The site chosen on this target, a YiiX/YebB-like N1pC/P60 family cysteine hydrolase from Lactococcus, posed a problem of mixed chemistry. A largely hydrophobic helix face lay beside loops bearing aromatic rings, charges and exposed backbone groups. A 63-residue minibinder had to cover the nonpolar surface without stranding the polar groups.

Target sequence: MEKELEVMYLKLVDQEMKENKIMEKIDNLPVVPDKTERTRARHGRWTWRDGVIAVTNNGISGRWHAGIVAPQKSWVTAESSPKTGVKLQYNFEGRGKVGNHNVWQTGVKSTSVSQDWYAGHWAGRQVGKPYNYNFYRTNNRNSFYCSQLVWAAYMDVAKVNLNTSAYDIPGARAIHPSELLYNNKVQLIYRAK

Starting binder: MSRDVRMAALGIELHAANPRVKNSPEARRLFDRVYRAVDAGDDATFAAAADELERYIERLRRR

In silico complex, binder last:
Amino acid sequence: MEKELEVMYLKLVDQEMKENKIMEKIDNLPVVPDKTERTRARHGRWTWRDGVIAVTNNGISGRWHAGIVAPQKSWVTAESSPKTGVKLQYNFEGRGKVGNHNVWQTGVKSTSVSQDWYAGHWAGRQVGKPYNYNFYRTNNRNSFYCSQLVWAAYMDVAKVNLNTSAYDIPGARAIHPSELLYNNKVQLIYRAK
Amino acid sequence: MSRDVRMAALGIELHAANPRVKNSPEARRLFDRVYRAVDAGDDATFAAAADELERYIERLRRR
Repeated sequence: MEKELEVMYLKLVDQEMKENKIMEKIDNLPVVPDKTERTRARHGRWTWRDGVIAVTNNGISGRWHAGIVAPQKSWVTAESSPKTGVKLQYNFEGRGKVGNHNVWQTGVKSTSVSQDWYAGHWAGRQVGKPYNYNFYRTNNRNSFYCSQLVWAAYMDVAKVNLNTSAYDIPGARAIHPSELLYNNKVQLIYRAK
Repeated sequence: MSRDVRMAALGIELHAANPRVKNSPEARRLFDRVYRAVDAGDDATFAAAADELERYIERLRRR
């Protein structure tokens, strides 16, 4: 059943992204320097600054995935996946080196560097909690899907709601990782390609 | 199939069945009842609410 649910969700997302030209919109996003970065680069530079959001379209089983840089260890993101639940992981950047897949990073526009650190720390404190298969139960803090973890961190630490309406249904939000890129509350600071 | 998994599947089906469902008070009422039953752990209400929502989705598909 969980595998069938994942197939259903991938199909919905693929259809929505095609109909709304989401990849085209993401490809046209300007890259700007992160809050602590002094220099421009065309595609930006990957950063381990705590609280920076990471997104890839090279997740498990071909789906999109998200994480958040966390201070609990050097060079880690906090992530949640069906296999592990919430865990600190290395080498998120490497997912952009496979085929036509990409990796992006965004920063939240309205938050301070300190708030970003606390959001990363908040996400890292969730390590050990299980994966949340119910994409619509985003207020659940006892289990997390990947983008819910990031959304909850910024909601609970800074009262910044990173959800968009893209996948919402009446009475329930759903947060797809692409909403953490194509979103007027964030700025793109790095893209691998 | 757990209640969480069935609720998520119904939500995906609801979204796919009618792009305008995002603004439907009827869809909201039906999904809210499922959601509250999941949160409460109320098996009898969940079964009835999930079945009702499923029938609603079938009607949307026949439009």

All complex structures were predicted, and effects on binding were judged from their computed interfaces rather than measured. Each variant was built from the best design so far, the baseline, and compared with it. Substitutions always refer to the binder.

## Variant 1: F31M and Y35F

In the binder's second helix, F31 packed against target Y136, I169 and A172, while Y35 lay on R137 and A172 and hydrogen-bonded to the Y136 backbone. Replacing both was predicted to be deleterious. M31 touched only I169 and P170, and F35 kept its packing but had no hydroxyl for the bond. Either loss could have contributed, as could reduced packing between the first helix and target N134.

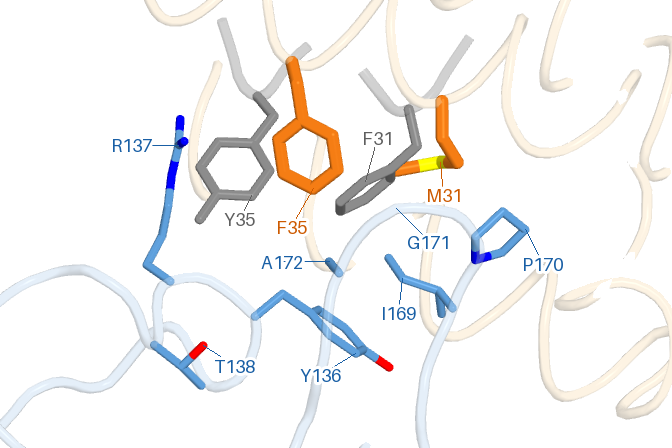
Y35F and F31M near target Y136, R137, I169 and A172, with old side chains gray, new ones orange and target residues blue. These views use one predicted model apiece and draw its polar contacts as dashes; the discussion ignores those that don't recur across predictions.

## Variant 2: D4L

D4, in the first helix, packed against and hydrogen-bonded to target N134 and formed a salt bridge with R137. Leucine here was far inferior by the score, and the binder could not be placed reliably. Although similar in size, leucine could supply neither polar interaction, which probably explained the result.

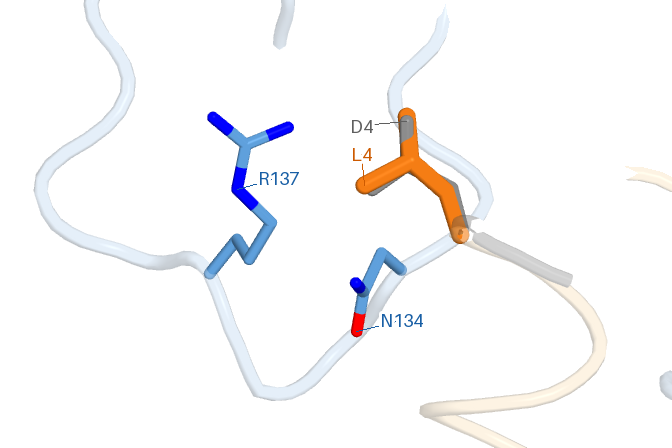
D4L laid onto the baseline pose, beside target N134 and R137.

## Variant 3: D4A

The same aspartate, partner to target N134 and R137, was shortened to alanine. This was predicted to be strongly deleterious, again leaving the complex uncertain. Since a small side chain also fared poorly, the missing carboxylate was a likelier cause than crowding.

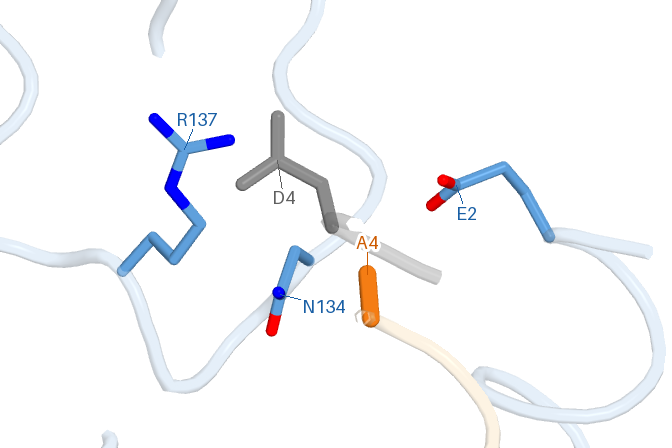
D4A with target E2, N134 and R137.

## Variant 4: V21L and F31I

Binder loop residue V21 only grazed target P170, whereas F31 contacted Y136, I169 and A172. The double substitution scored far below the baseline and gave no dependable binding mode. A branched isoleucine may have been a poor replacement for the flat ring, though V21L could also have been responsible.

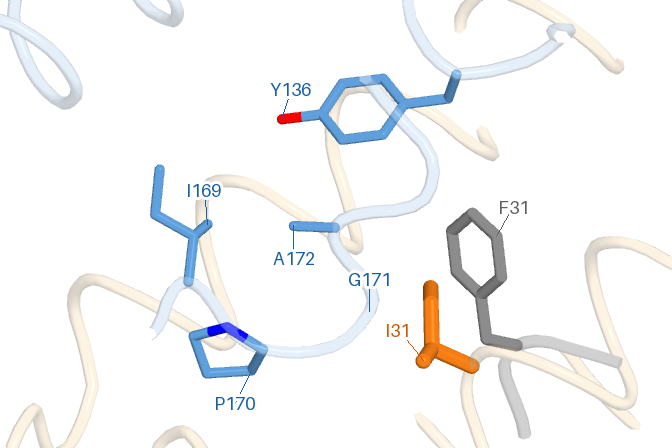
F31I among target Y136, I169, P170 and A172.

## Variant 5: V5F, M7Q and Y35L

In the first helix, V5 touched target M1 and E2, and M7 rested on N134 and R137. Y35 supplied its bond to the Y136 backbone. Changing all three was predicted to be highly deleterious, with no trustworthy placement. Added bulk, added polarity and a lost hydroxyl were all possible causes.

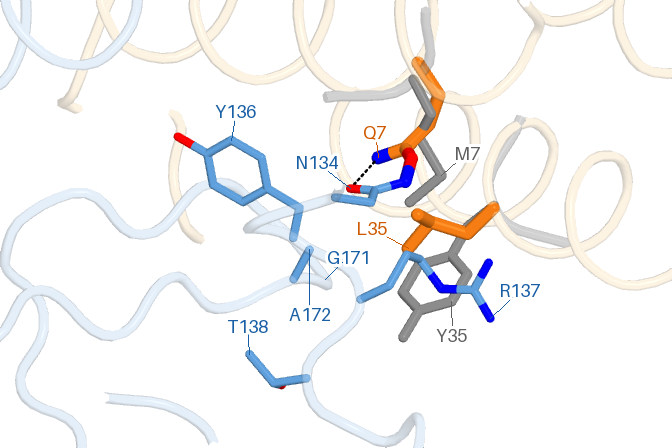
Y35L and M7Q near target N134, Y136, R137 and A172.

## Variant 6: D4I

Isoleucine took the place of the aspartate that engaged target N134 and R137. By the score it was greatly inferior, and its position on the target was unresolved. Three nonpolar shapes had now fared alike, suggesting that this spot needed hydrogen bonding, negative charge or both.

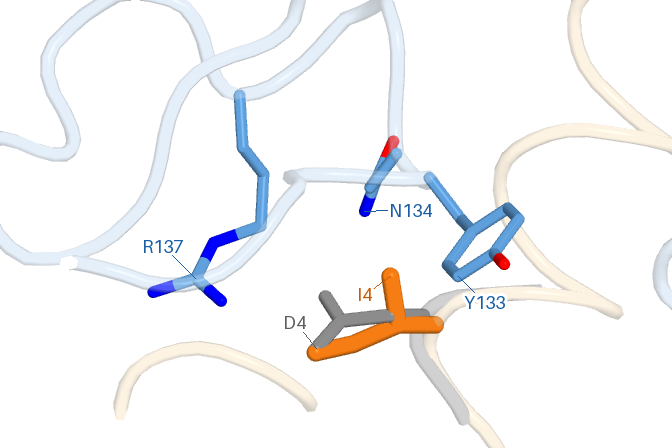
D4I laid onto the baseline pose, near target Y133, N134 and R137.

## Variant 7: D4L, R28D and Y35L

D4 and Y35 both contacted target R137, while R28, in the second helix, leaned on P170 and G171. The combination was predicted to be severely deleterious and yielded no reliable complex. D4L had done as much alone, so little could be learned about the other substitutions.

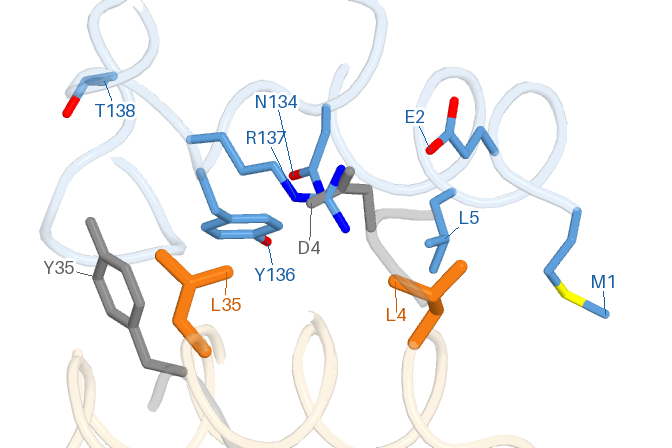
Y35L and D4L with target residues including N134, Y136 and R137.

## Variant 8: V5T and H15M

V5 sat against target M1 and E2. Further along the first helix, H15 packed on L12, E16, Y167 and I169 and hydrogen-bonded to E16. This pair was far superior by the score and became the baseline.

T5 now touched target L5, and M15 kept only I169. Elsewhere, binder M7 met Y136, L14 met P170 and Y35 met N139, although G11 lost its backbone bond to Y136. The binder may have settled into a better overall fit, but the local contacts did not explain the gain, and neither substitution was tested alone.

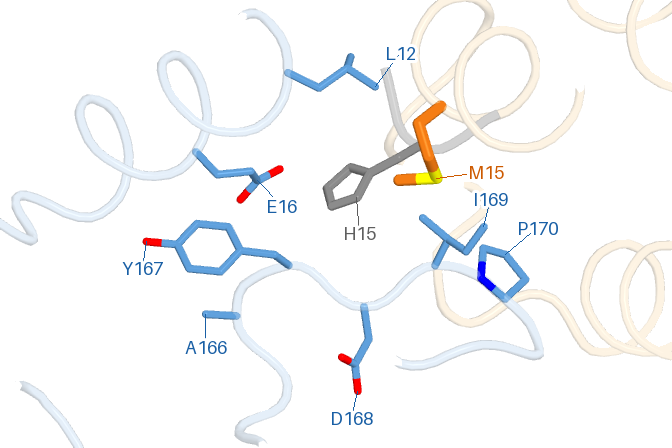
H15M near target L12, E16, Y167 and I169.

## Variant 9: A9L

In the new baseline, A9 of the first helix scarcely reached target L5. Leucine was predicted to be beneficial and was carried forward. It packed against target M8, while the contact between the two chains' M1 residues disappeared. The longer nonpolar side chain probably spanned a gap to the target's hydrophobic helix face.

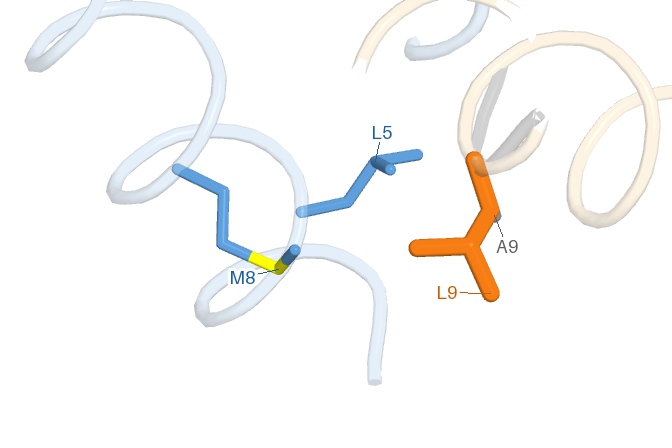
A9L beside target L5 and M8.

## Variant 10: R3P

R3, near the start of the first helix, had no persistent target contact. The proline variant was far inferior by the score. P3 made no stable contact either, but binder A8 lost target L5, and Y35 lost a bond it had acquired to the T138 backbone. Proline's rigid ring may have altered the helix next to D4 and shifted the fit.

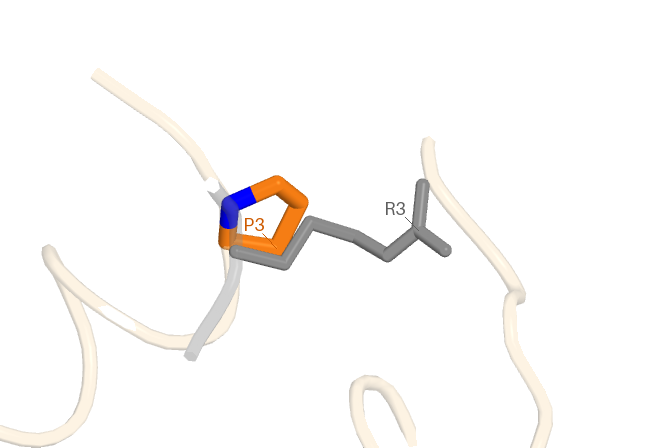
R3P, with no target residue close enough to draw.

## Variant 11: F46H

F46 lay in the third helix, without lasting contact to the target. Histidine there was predicted to be strongly deleterious, and no convincing complex emerged. Interface contacts offered no explanation; perhaps the more polar ring weakened the binder's own core.

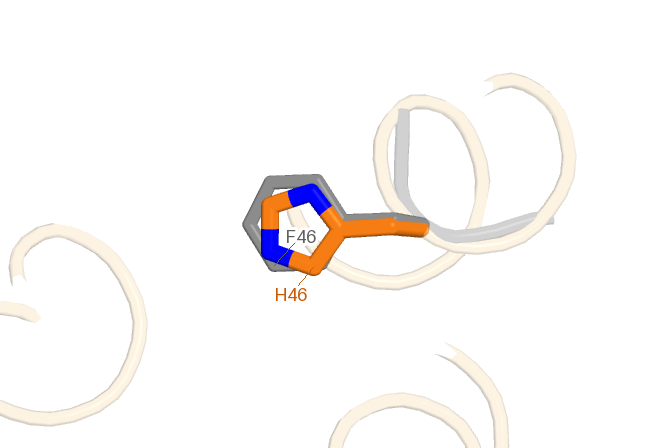
F46H laid onto the baseline pose, with no target residue close enough to draw.

## Variant 12: K22M and F31L

From the binder loop, K22 hydrogen-bonded to the backbones of target S165 and A166 and touched D168. F31 still packed on Y136, I169 and A172. Substituting both gave a much inferior score and an uncertain placement. The loss of the lysine's amino group, the aromatic ring or both was the likely cause.

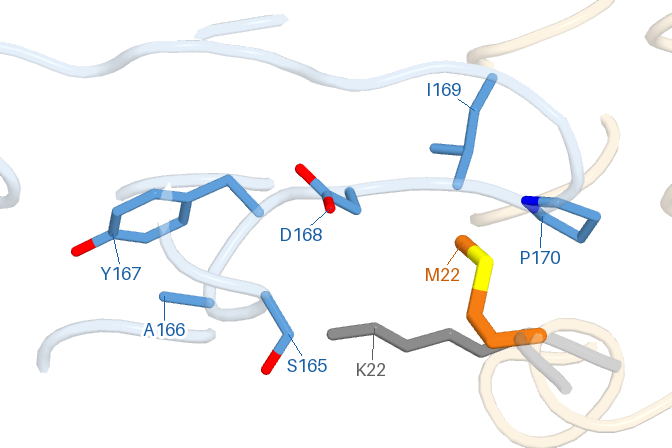
K22M laid onto the baseline pose, along target S165 to P170.

## Variant 13: T5I, V21G and R28D

T5 lightly brushed target M1 and L5, V21 grazed P170, and R28 lay on P170 and G171. Together the substitutions were predicted to be highly deleterious.

I5 packed on M1 and L5, while G21 and D28 made only marginal contacts. Binder D32 gained a salt bridge to target R173, but D4 lost its hydrogen bonds and packing with N134. That loss may have outweighed the gains, consistent with the earlier sensitivity at D4.

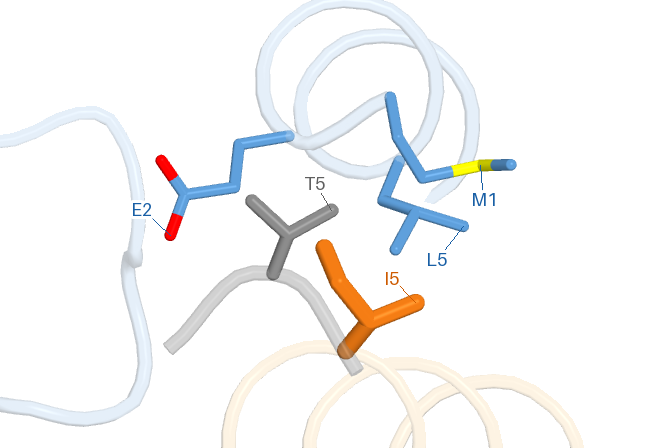
T5I near target M1, E2 and L5.

## Variant 14: A16G, R28Q and F31I

A16, in the first helix, was just within reach of target L12. R28 and F31 covered the target loop from I169 to A172. This variant fell far below the baseline by the score and could not be positioned with confidence. Glycine may have loosened the helix, and F31 had again lost its ring, but the effects were inseparable.

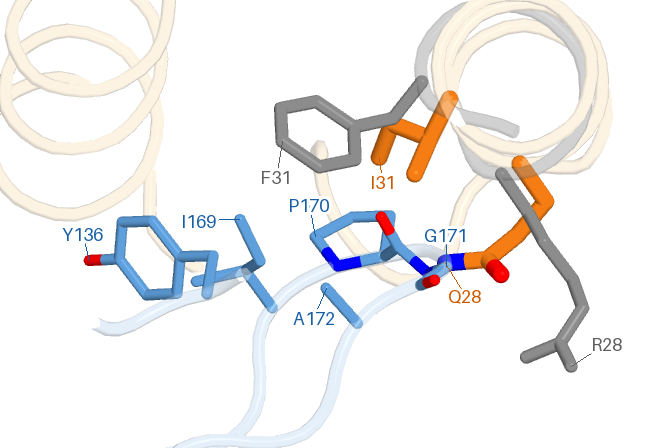
F31I and R28Q laid onto the baseline pose, near target Y136 and I169 to A172.

## Variant 15: M15H, R28A and A47R

M15 touched only target I169, R28 packed on P170 and G171, and A47 in the third helix had no regular target contact. The set was predicted to be beneficial, and all three substitutions were kept.

The restored H15 packed against target Y9, L12, E16, Y136 and I169 and hydrogen-bonded to E16 and Y136. A28 retained P170, and R47 stayed off the interface. Binder N18 also bonded to the D168 backbone, and V21 packed on P170. Histidine's polar ring plausibly suited this mixed pocket, but it had been removed in one favorable variant and restored in another, so its own contribution remained uncertain.

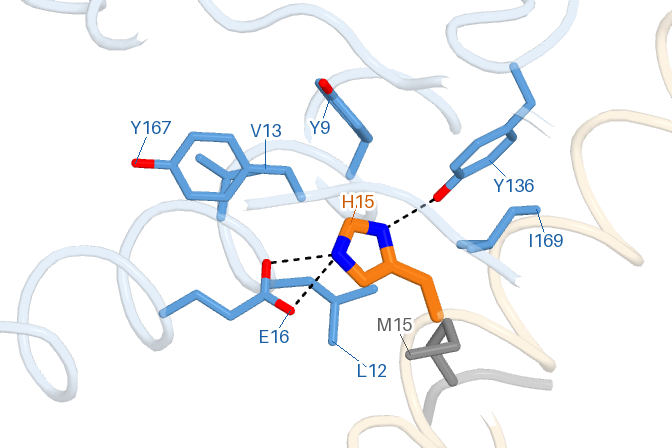
M15H among target Y9, L12, E16, Y136 and I169.

## What the predictions favored

Variant 15 was the best overall. It differed from the start by V5T, A9L, R28A and A47R, was far superior by the score, and had a confidently predicted interface.

Final binder: MSRDTRMALLGIELHAANPRVKNSPEAARLFDRVYRAVDAGDDATFRAAADELERYIERLRRR

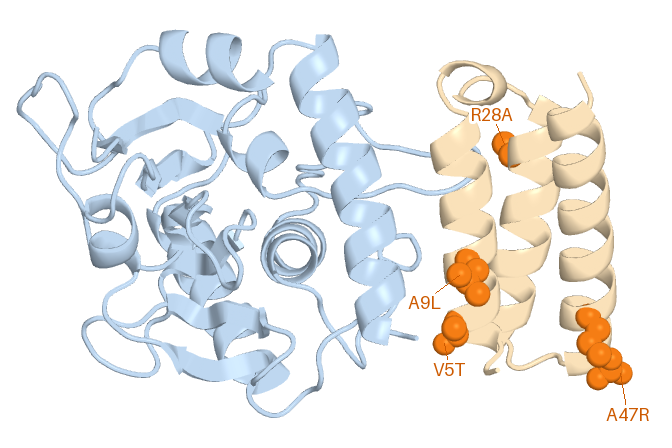
The final complex, with the target pale blue, the binder pale orange and side chains differing from the start as orange spheres.

The predictions favored aspartate at binder position 4, facing target N134 and R137, with D39 also pairing with R137. Nonpolar A8, L9 and I12 covered the target helix around L5 and M8, and leucine at 9 was the only substitution to improve the score alone. H15 linked target E16 and Y136, although methionine was tolerated.

On the target loops, the best design kept aromatic F31 against Y136, I169 and A172, and hydrogen-bonding side chains at N18, K22 and Y35, with small nonpolar residues around P170. Every variant replacing F31, K22 or Y35 scored worse, though always with other substitutions present. The clearest things to avoid were nonpolar residues at position 4 and, away from the interface, proline at 3 and histidine at 46.